Client: The target is a YbaB/EbfC family nucleoid-associated protein from a Bacillota bacterium.

Target sequence: MDNFMERLRSELELIQTGLKEKTVEATAADGLVKVTANGHQELTAVFLDPLALYPKNQAPLEEAVLEAVNEAIHLSRQLLREEISRLAGGINQAEFPDFF

Starting nanobody: QVQLVESGGGLVQAGGSLRLSCAASGNIDSIGITGWYRQTPGSQRELVATILTDPREPAGNTNYVDSVKGRFTISGDNAKNTVYLQMSSLKPEDTAVYYCNLLPIDVARVELYMYWGQGTQVTVSS

The two are predicted to dock like this:
């Protein structure tokens, strides 16, 4: 029983480490805004095309940045859900302890 | 602290249907592997179905053991913090105490603790 829980902990540690190495990218404003996140939902890069950097574009640029950030976080969370889904599939195959 | 309360068990004739509910209370702020297990006297608890639960996304990513595929459906309702097991085409072999389980997953803390309900009896007569 303790070995089963220790194995799950080890798998979770591998997931944690692996997700930090994975990246996702979201775009908005037809590619003028790009945001990159890692698998820990941390933003690691923001790109703004100079074509978007005029004062009259402030409001639409703010909207595009918000859209790209939220999408990057969503994609990052999907990476985590995929890993946890795989972990859940492994539990389905394992003998489950009869402890409370 | 998390508490799980099962309901919806009872006596049903073979071929019938039941819907089990697992209501969760307490602080749940992470993705979890939530599932149903069943146990007959003298045996270990057997997995029935799992679903990923997430306070920020709809529940999904279901898995089933072969013996219940096509007959049982697991689903979640985040607004009620509740997971359901819809059981159809019930057989006498499905007779057991059904337990709800939650395994919260927090990759930042790497901490594991399983929560169990007290169980609900399902009895399928021939």
């Amino acid at each position: 029983m303790d070995n089963f829980m220790e194995r799950l902990r080890s798998e979770l540690e591998l997931i944690q480490t692996g997700l930090k190495e994975k990246t996702v990218e979201a775009t908005a404003a037809d590619g003028l805004v790009k945001v990159t996140a890692n698998g820990h939902q941390e933003l690691t890069a923001v790109f703004l095309d100079p074509l978007a950097l005029y004062p009259k574009n402030q409001a639409p640029l703010e909207e595009a940045v918000l859209e790209a950030v939220n999408e990057a976080i969503h994609l990052s969370r999907q990476l985590l859900r995929e890993e946890i889904s795989r972990l859940a599939g492994g539990i389905n195959q394992a003998e489950f302890p009869d402890f409370f | 602290q998390v508490q799980l309360v099962e309901s919806g068990g009872g006596l049903v004739q073979a071929g019938g249907s039941l819907r089990l509910s697992c209501a969760a209370s307490g602080n749940i702020d992470s993705i979890g592997i939530t599932g149903w297990y069943r146990q007959t006297p003298g045996s270990q608890r057997e997995l029935v179905a799992t679903i990923l639960t997430d306070p920020r996304e709809p529940a999904g990513n279901t898995n089933y053991v072969d013996s219940v595929k096509g007959r049982f459906t697991i689903s979640g309702d985040n607004a009620k913090n509740t997971v359901y097991l819809q059981m159809s085409s019930l057989k006498p072999e499905d007779t057991a105490v059904y337990y709800c389980n939650l395994l919260p997953i927090d990759v930042a803390r790497v901490e594991l603790y399983m929560y169990w309900g007290q169980g609900t009896q399902v009895t399928v007569s021939s």

Consultant: All structures and binding outcomes here are computed predictions, not measurements.

Client: Numbering each chain sequentially, take binder glutamate 57 to lysine and glutamate 111 to aspartate. Glu57 grazes target His74, Arg77, Gln78 and Arg81; Glu111 grazes Arg9 and Leu12. Say whether this raises binding.

Consultant: It doesn't; predicted binding falls. Lys57 only brushes Gln78 and Arg81, Asp111 makes no lasting contact, and binder Asn61 loses its hydrogen bond to Arg81. Lysine may be unwelcome beside arginines.

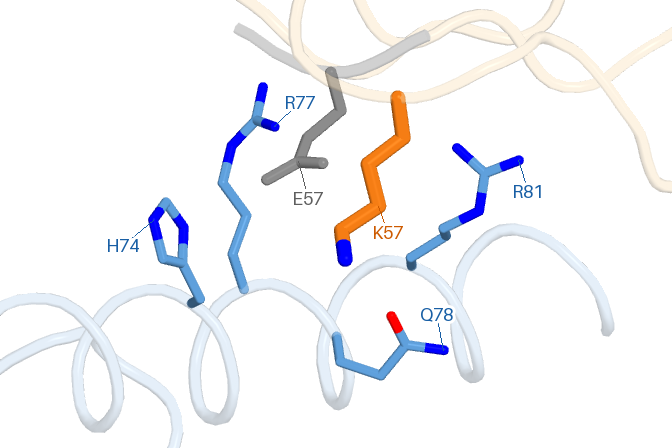
Glutamate 57 to lysine near His74, Arg77, Gln78 and Arg81, with the old side chain gray, the new orange and target residues blue. Here and below, any dashes link polar atoms that lie close in one sampled model; some don't hold up in repeat predictions, and the text doesn't count them.

Client: I'm considering isoleucine 33 to tyrosine, where CDR1 rests against target Ile84, Leu87 and Ala88. Worth it?

Consultant: Probably not; binding is predicted to fall. Tyr33 keeps only Ala88, and binder Ile105 leaves target Leu12. The ring seems too bulky for this hydrophobic patch.

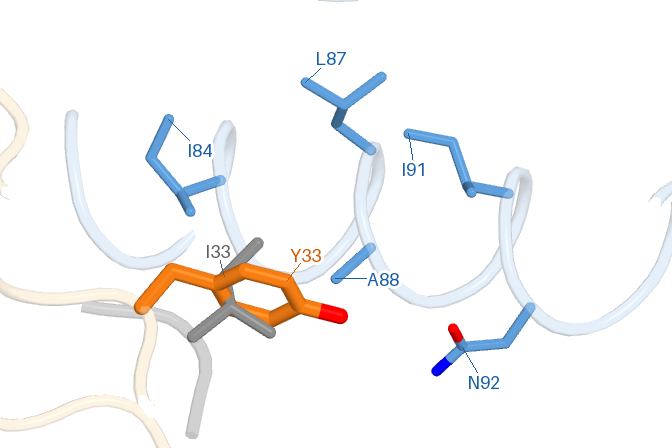
Isoleucine 33 to tyrosine, with target Ile84, Leu87 and Ala88.

Client: Binder Arg56 lies against target Arg77, like charges together. Does arginine 56 to threonine make a weaker or stronger partner?

Consultant: Apparently neither, in the model. Thr56 hydrogen-bonds to Arg77, but removing the repulsion seems insufficient by itself. The baseline stays.

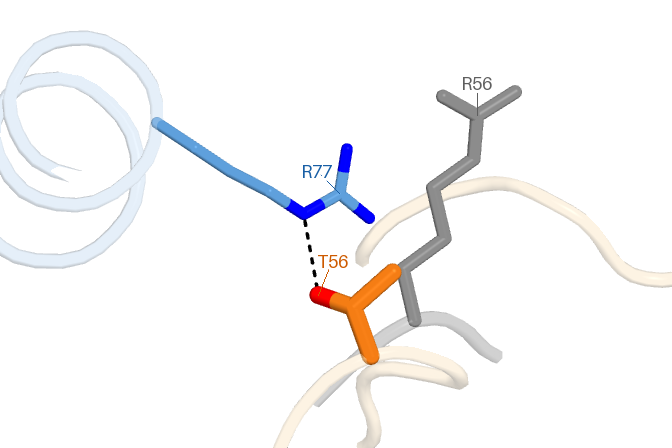
Arginine 56 to threonine, with target Arg77.

Client: In CDR3, Asp106 skims target Leu12, while Leu112 nestles against Met5, Leu8 and Arg9. Say whether aspartate 106 to asparagine plus leucine 112 to lysine raises binding.

Consultant: It doesn't; weaker binding is expected. Asn106 gains a backbone hydrogen bond to target Gln16, but Lys112 has no stable contact. A charge probably suits that largely greasy surface poorly.

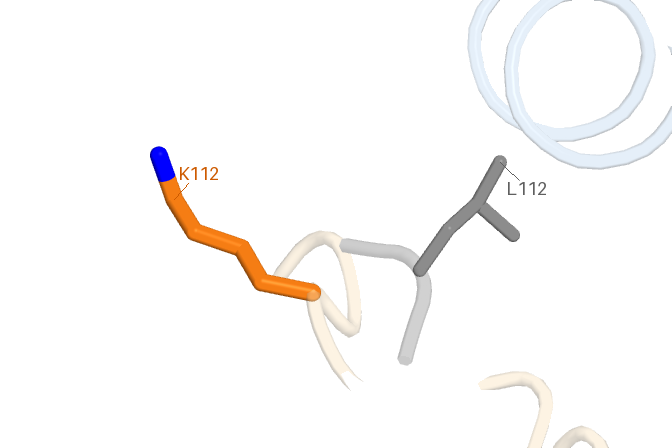
Leucine 112 to lysine, with the old binder overlaid on the new pose and no target residue close enough to draw.

Client: Is leucine 52 to tyrosine worthwhile? That CDR2 leucine sits on target Ile84 and Ser85.

Consultant: Probably not; predicted binding drops sharply. No reliable pose emerges, so I can only suspect that the ring lacks room against the helix.

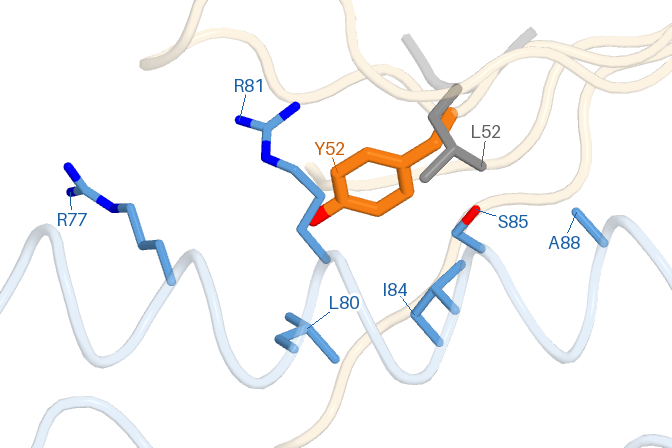
Leucine 52 to tyrosine, with target Arg81, Ile84 and Ser85.

Client: Binder Leu103 hardly reaches target Leu8. Is the leucine 103 to tyrosine mutant weaker or stronger?

Consultant: Weaker, the prediction suggests. Tyr103 does settle against Leu8 and Leu12, so the contacts don't explain the loss.

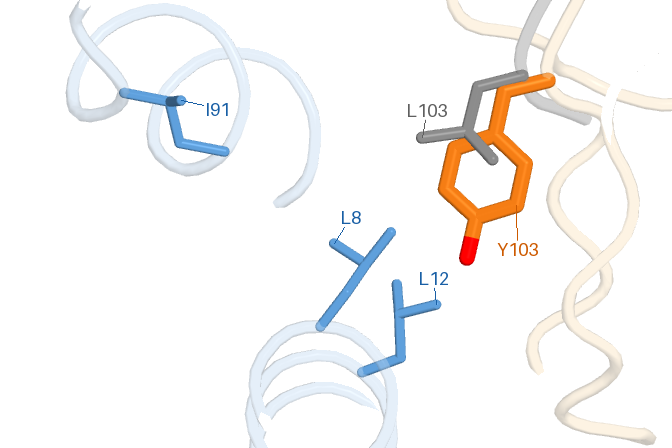
Leucine 103 to tyrosine, with target Leu8, Leu12 and Ile91.

Client: Say whether isoleucine 31 to threonine with glutamate 111 to phenylalanine raises binding. Ile31 leans on target Leu80; Glu111 brushes Arg9 and Leu12.

Consultant: It doesn't; predicted binding is flat, so neither is kept. Thr31 shifts to Ile84, and Phe111 merely grazes Leu12. Binder Glu57 gains a hydrogen bond to target Gln78, while binder Asp54 loses its salt bridges to Arg77 and Arg81, perhaps a fair trade.

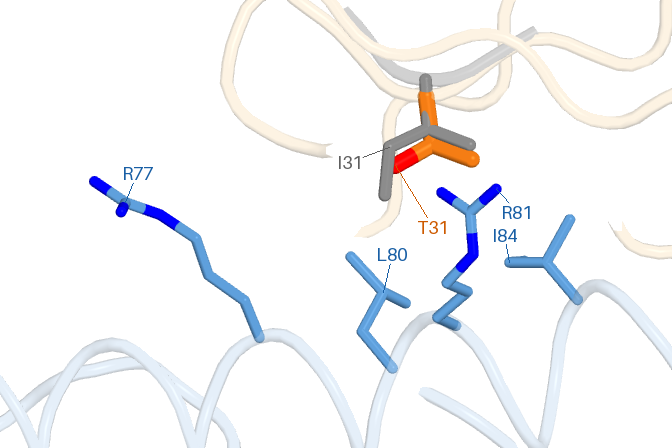
Isoleucine 31 to threonine, with target Leu80 and Ile84.

Client: How about valine 107 to aspartate with glutamate 111 to threonine? Val107 touches target Leu80 and bonds to Gln16 through the backbone; Glu111 skims Arg9 and Leu12. Worth it?

Consultant: Probably not; a loss is predicted. Asp107 keeps the bond but leaves Leu80, Thr111 holds nothing steadily, and binder Val110 loses Leu12. Lost hydrophobic packing is a plausible cause.

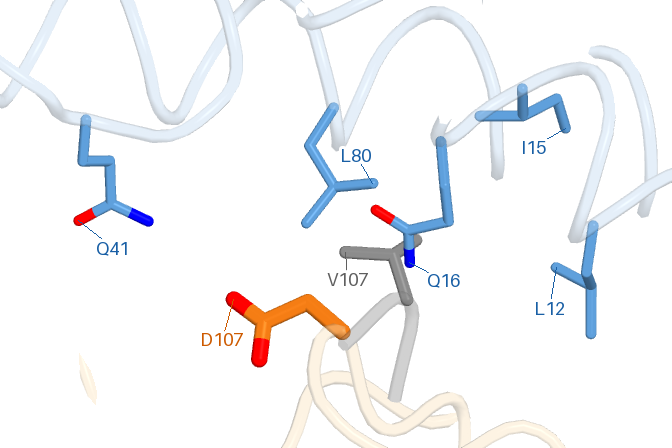
Valine 107 to aspartate, with target Leu12, Gln16 and Leu80.

Client: Take arginine 56 to tyrosine and glutamate 57 to leucine. Arg56 meets target Arg77; Glu57 grazes His74, Arg77, Gln78 and Arg81. Weaker or stronger?

Consultant: Stronger, it appears from the model, and this becomes the baseline. Tyr56 lies on Arg77, and Leu57 against Arg77, Gln78 and Arg81, although binder Asp54 loses both salt bridges. Those long target side chains probably offer carbon-rich stems for packing. Neither replacement can take sole credit.

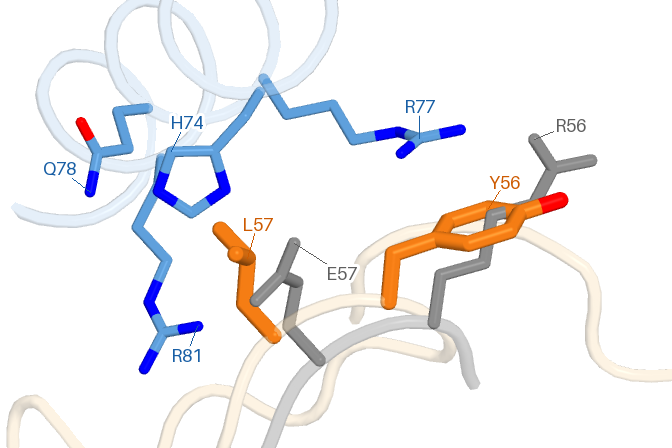
Arginine 56 to tyrosine and glutamate 57 to leucine, with target Arg77, Gln78 and Arg81.

Client: Asp54 now just brushes target Arg81, and Leu103 brushes Leu8 and Ile91. Say whether aspartate 54 to asparagine plus leucine 103 to tyrosine raises binding.

Consultant: It doesn't; the prediction is far worse, with no trustworthy pose. Tyr103 was unfavorable alone, and removing a negative charge near arginine may compound that.

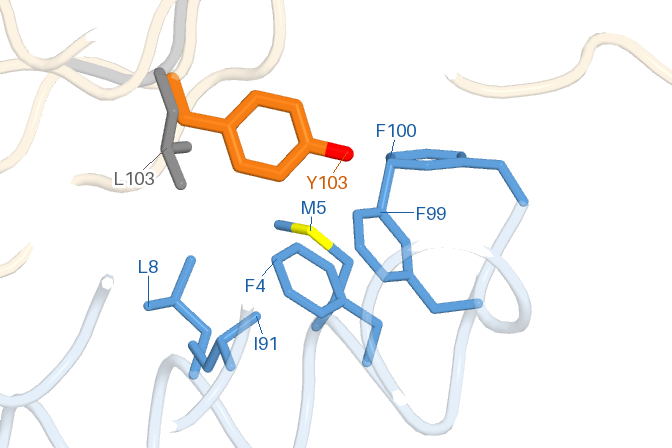
Leucine 103 to tyrosine, with target Phe4, Leu8 and Ile91.

Client: Binder Thr50 hydrogen-bonds to target Asn92. Is threonine 50 to glutamate worth making?

Consultant: Probably not; binding is expected to weaken. Glu50 keeps that bond and new contacts form elsewhere, but binder Gln44, Asn63 and Met114 leave target Phe100, Asn92 and Phe4, respectively. The longer side chain may shift the fit.

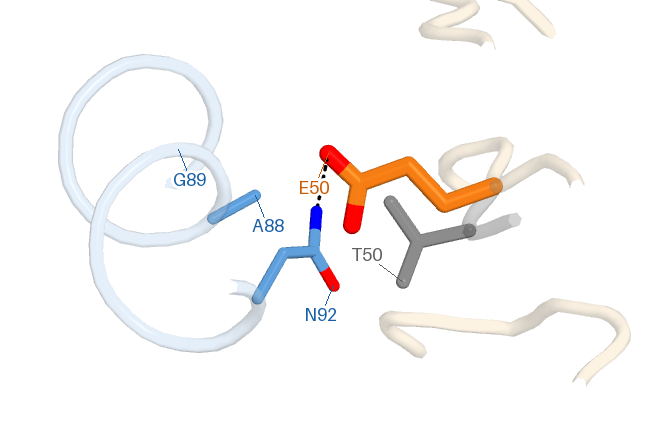
Threonine 50 to glutamate, with target Ala88, Gly89 and Asn92.

Client: Leu52 covers target Arg81, Ile84 and Ser85; Leu57 covers Arg77, Gln78 and Arg81. Do leucine 52 to methionine and leucine 57 to glutamate make a weaker or stronger partner?

Consultant: Weaker, as modelled. Met52 loses Ser85, while Glu57 hydrogen-bonds to Gln78 but loses Arg77. Binder Asp54 regains its Arg81 salt bridge, and Asn61 loses its bond there. Close packing may matter more here than charge pairing.

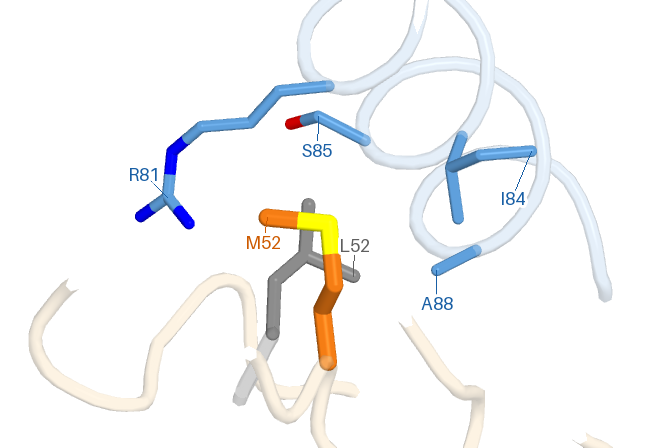
Leucine 52 to methionine, with target Arg81, Ile84 and Ser85.

Client: Say whether proline 58 to leucine with leucine 112 to asparagine raises binding. Pro58 makes a backbone hydrogen bond to target Arg81; Leu112 contacts Met5, Leu8, Arg9 and Leu12.

Consultant: It doesn't; predicted binding falls steeply, and the pose is uncertain. Losing either proline's rigidity or leucine's hydrophobic surface could be responsible.

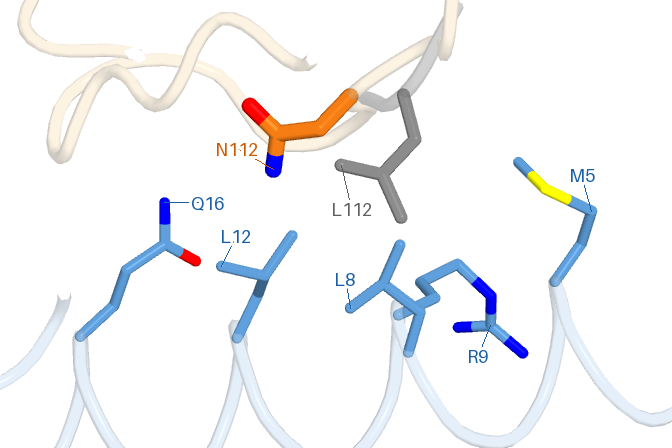
Leucine 112 to asparagine, with target Met5, Leu8, Arg9 and Leu12.

Client: I'm considering leucine 103 to asparagine, where the leucine lightly touches target Leu8 and Ile91. Worth it?

Consultant: Probably, yes. A gain is predicted, making this the baseline. Asn103 has no persistent contact, and binder Val107 gains target Ile84 while losing its Gln16 bond. The contacts offer no clear explanation.

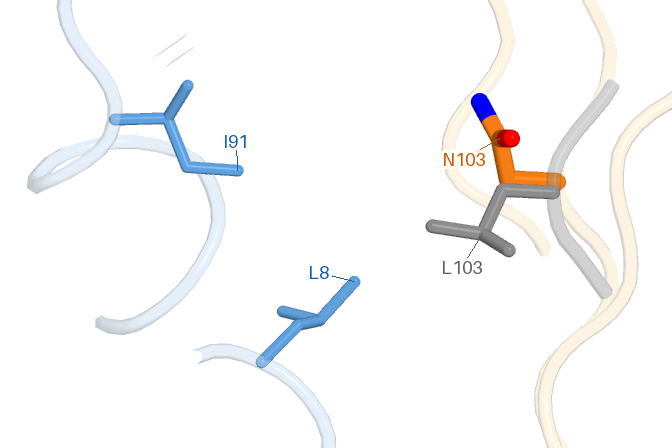
Leucine 103 to asparagine, with target Leu8 and Ile91.

Client: Ile33 rests on target Ile84 and Ala88, and Leu112 on Met5, Leu8 and Leu12. Is isoleucine 33 to tyrosine with leucine 112 to glutamine weaker or stronger?

Consultant: Weaker, by prediction. Tyr33 retains only Ala88 and Gln112 only Leu8, while binder Leu52 slips off Ile84. Both hydrophobic patches seem less well covered.

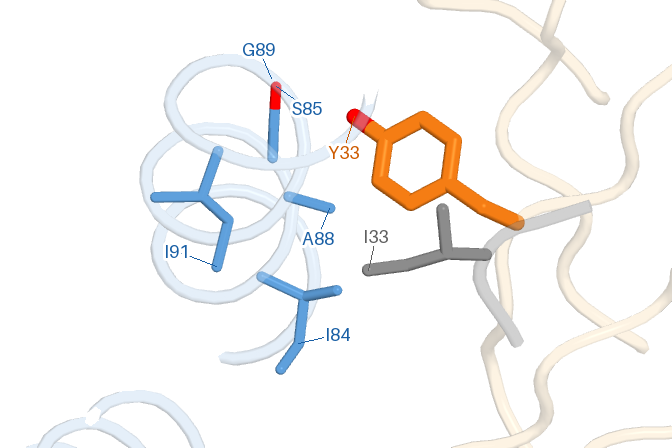
Isoleucine 33 to tyrosine, with target Ile84, Ala88 and Ile91.

Client: Neither Asn103 nor Tyr113 touches the target steadily. Say whether asparagine 103 to leucine plus tyrosine 113 to glycine raises binding.

Consultant: It does in the prediction, and both enter the baseline. Leu103 and binder Met114 now meet target Phe4, Gly113 grazes Met5, and binder Val110 gains a backbone bond to Arg9. Since this restores the original leucine, glycine probably drives the gain, perhaps by letting CDR3 settle.

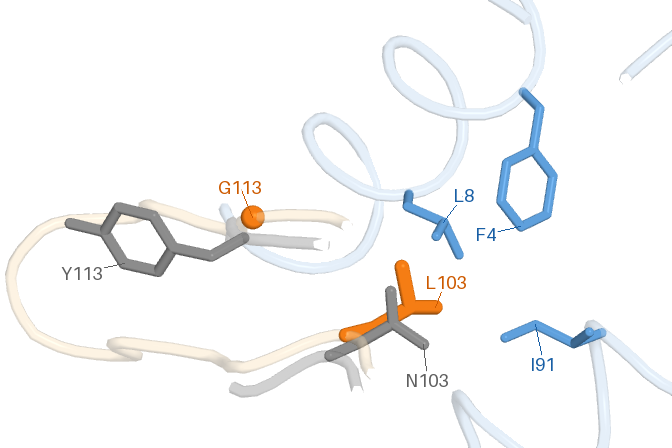
Asparagine 103 to leucine and tyrosine 113 to glycine, with target Phe4, Leu8 and Ile91.

Client: Are isoleucine 31 to methionine and alanine 108 to asparagine worthwhile together? Ile31 contacts target Leu80, Arg81 and Ile84; Ala108 has a backbone hydrogen bond to Gln16.

Consultant: Probably not; a large drop is predicted. Met31 keeps those neighbors, but Asn108 only skims Gln16 and His40, and binder Val107 takes over the bond. Binder Ile33, Leu103 and Val107 leave target Ile91, Phe4 and Leu12, respectively, suggesting displaced loops.

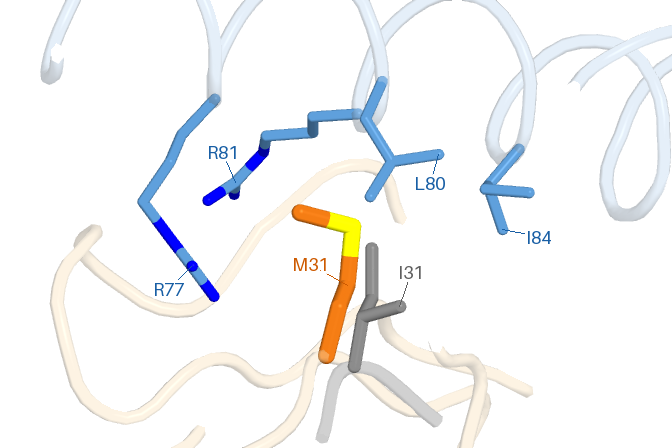
Isoleucine 31 to methionine, with target Leu80, Arg81 and Ile84.

Client: Which design is best overall?

Consultant: The one carrying arginine 56 to tyrosine, glutamate 57 to leucine and tyrosine 113 to glycine. It is predicted to bind far better than the start, with moderate confidence in the interface.

Final sequence: QVQLVESGGGLVQAGGSLRLSCAASGNIDSIGITGWYRQTPGSQRELVATILTDPYLPAGNTNYVDSVKGRFTISGDNAKNTVYLQMSSLKPEDTAVYYCNLLPIDVARVELGMYWGQGTQVTVSS

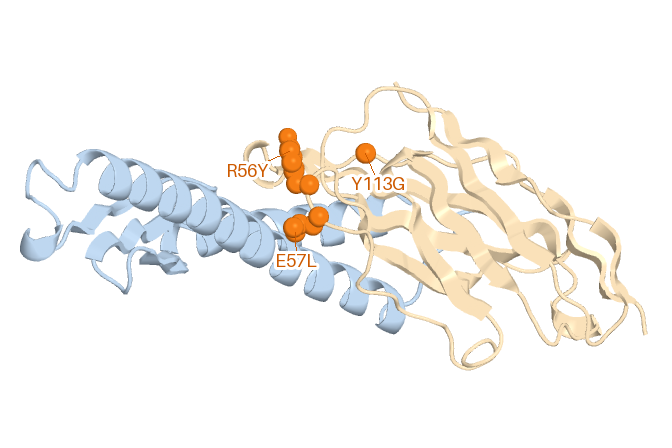
The final complex, with the target pale blue, the binder pale orange and side chains differing from the start as orange spheres.

Client: What does this target want from a binder?

Consultant: The predictions favor aliphatic side chains on its helices: binder Ile31, Ile33 and Leu52 around target Ile84, and binder Ile105, Val107, Val110 and Leu112 around target Leu12. Binder Leu103, Met114 and Trp116 cover target phenylalanines, while Pro58 and Asn61 hydrogen-bond to Arg81, and Ala108 to Gln16.

They also favor binder Tyr56 with Leu57 over the target's Arg77 to Arg81 stretch, and glycine at binder 113. They disfavor tyrosine at binder 33, 52 or 103 and glutamate at 50. Polar replacements at 107 and 112 look best avoided too, though those only appear alongside other changes.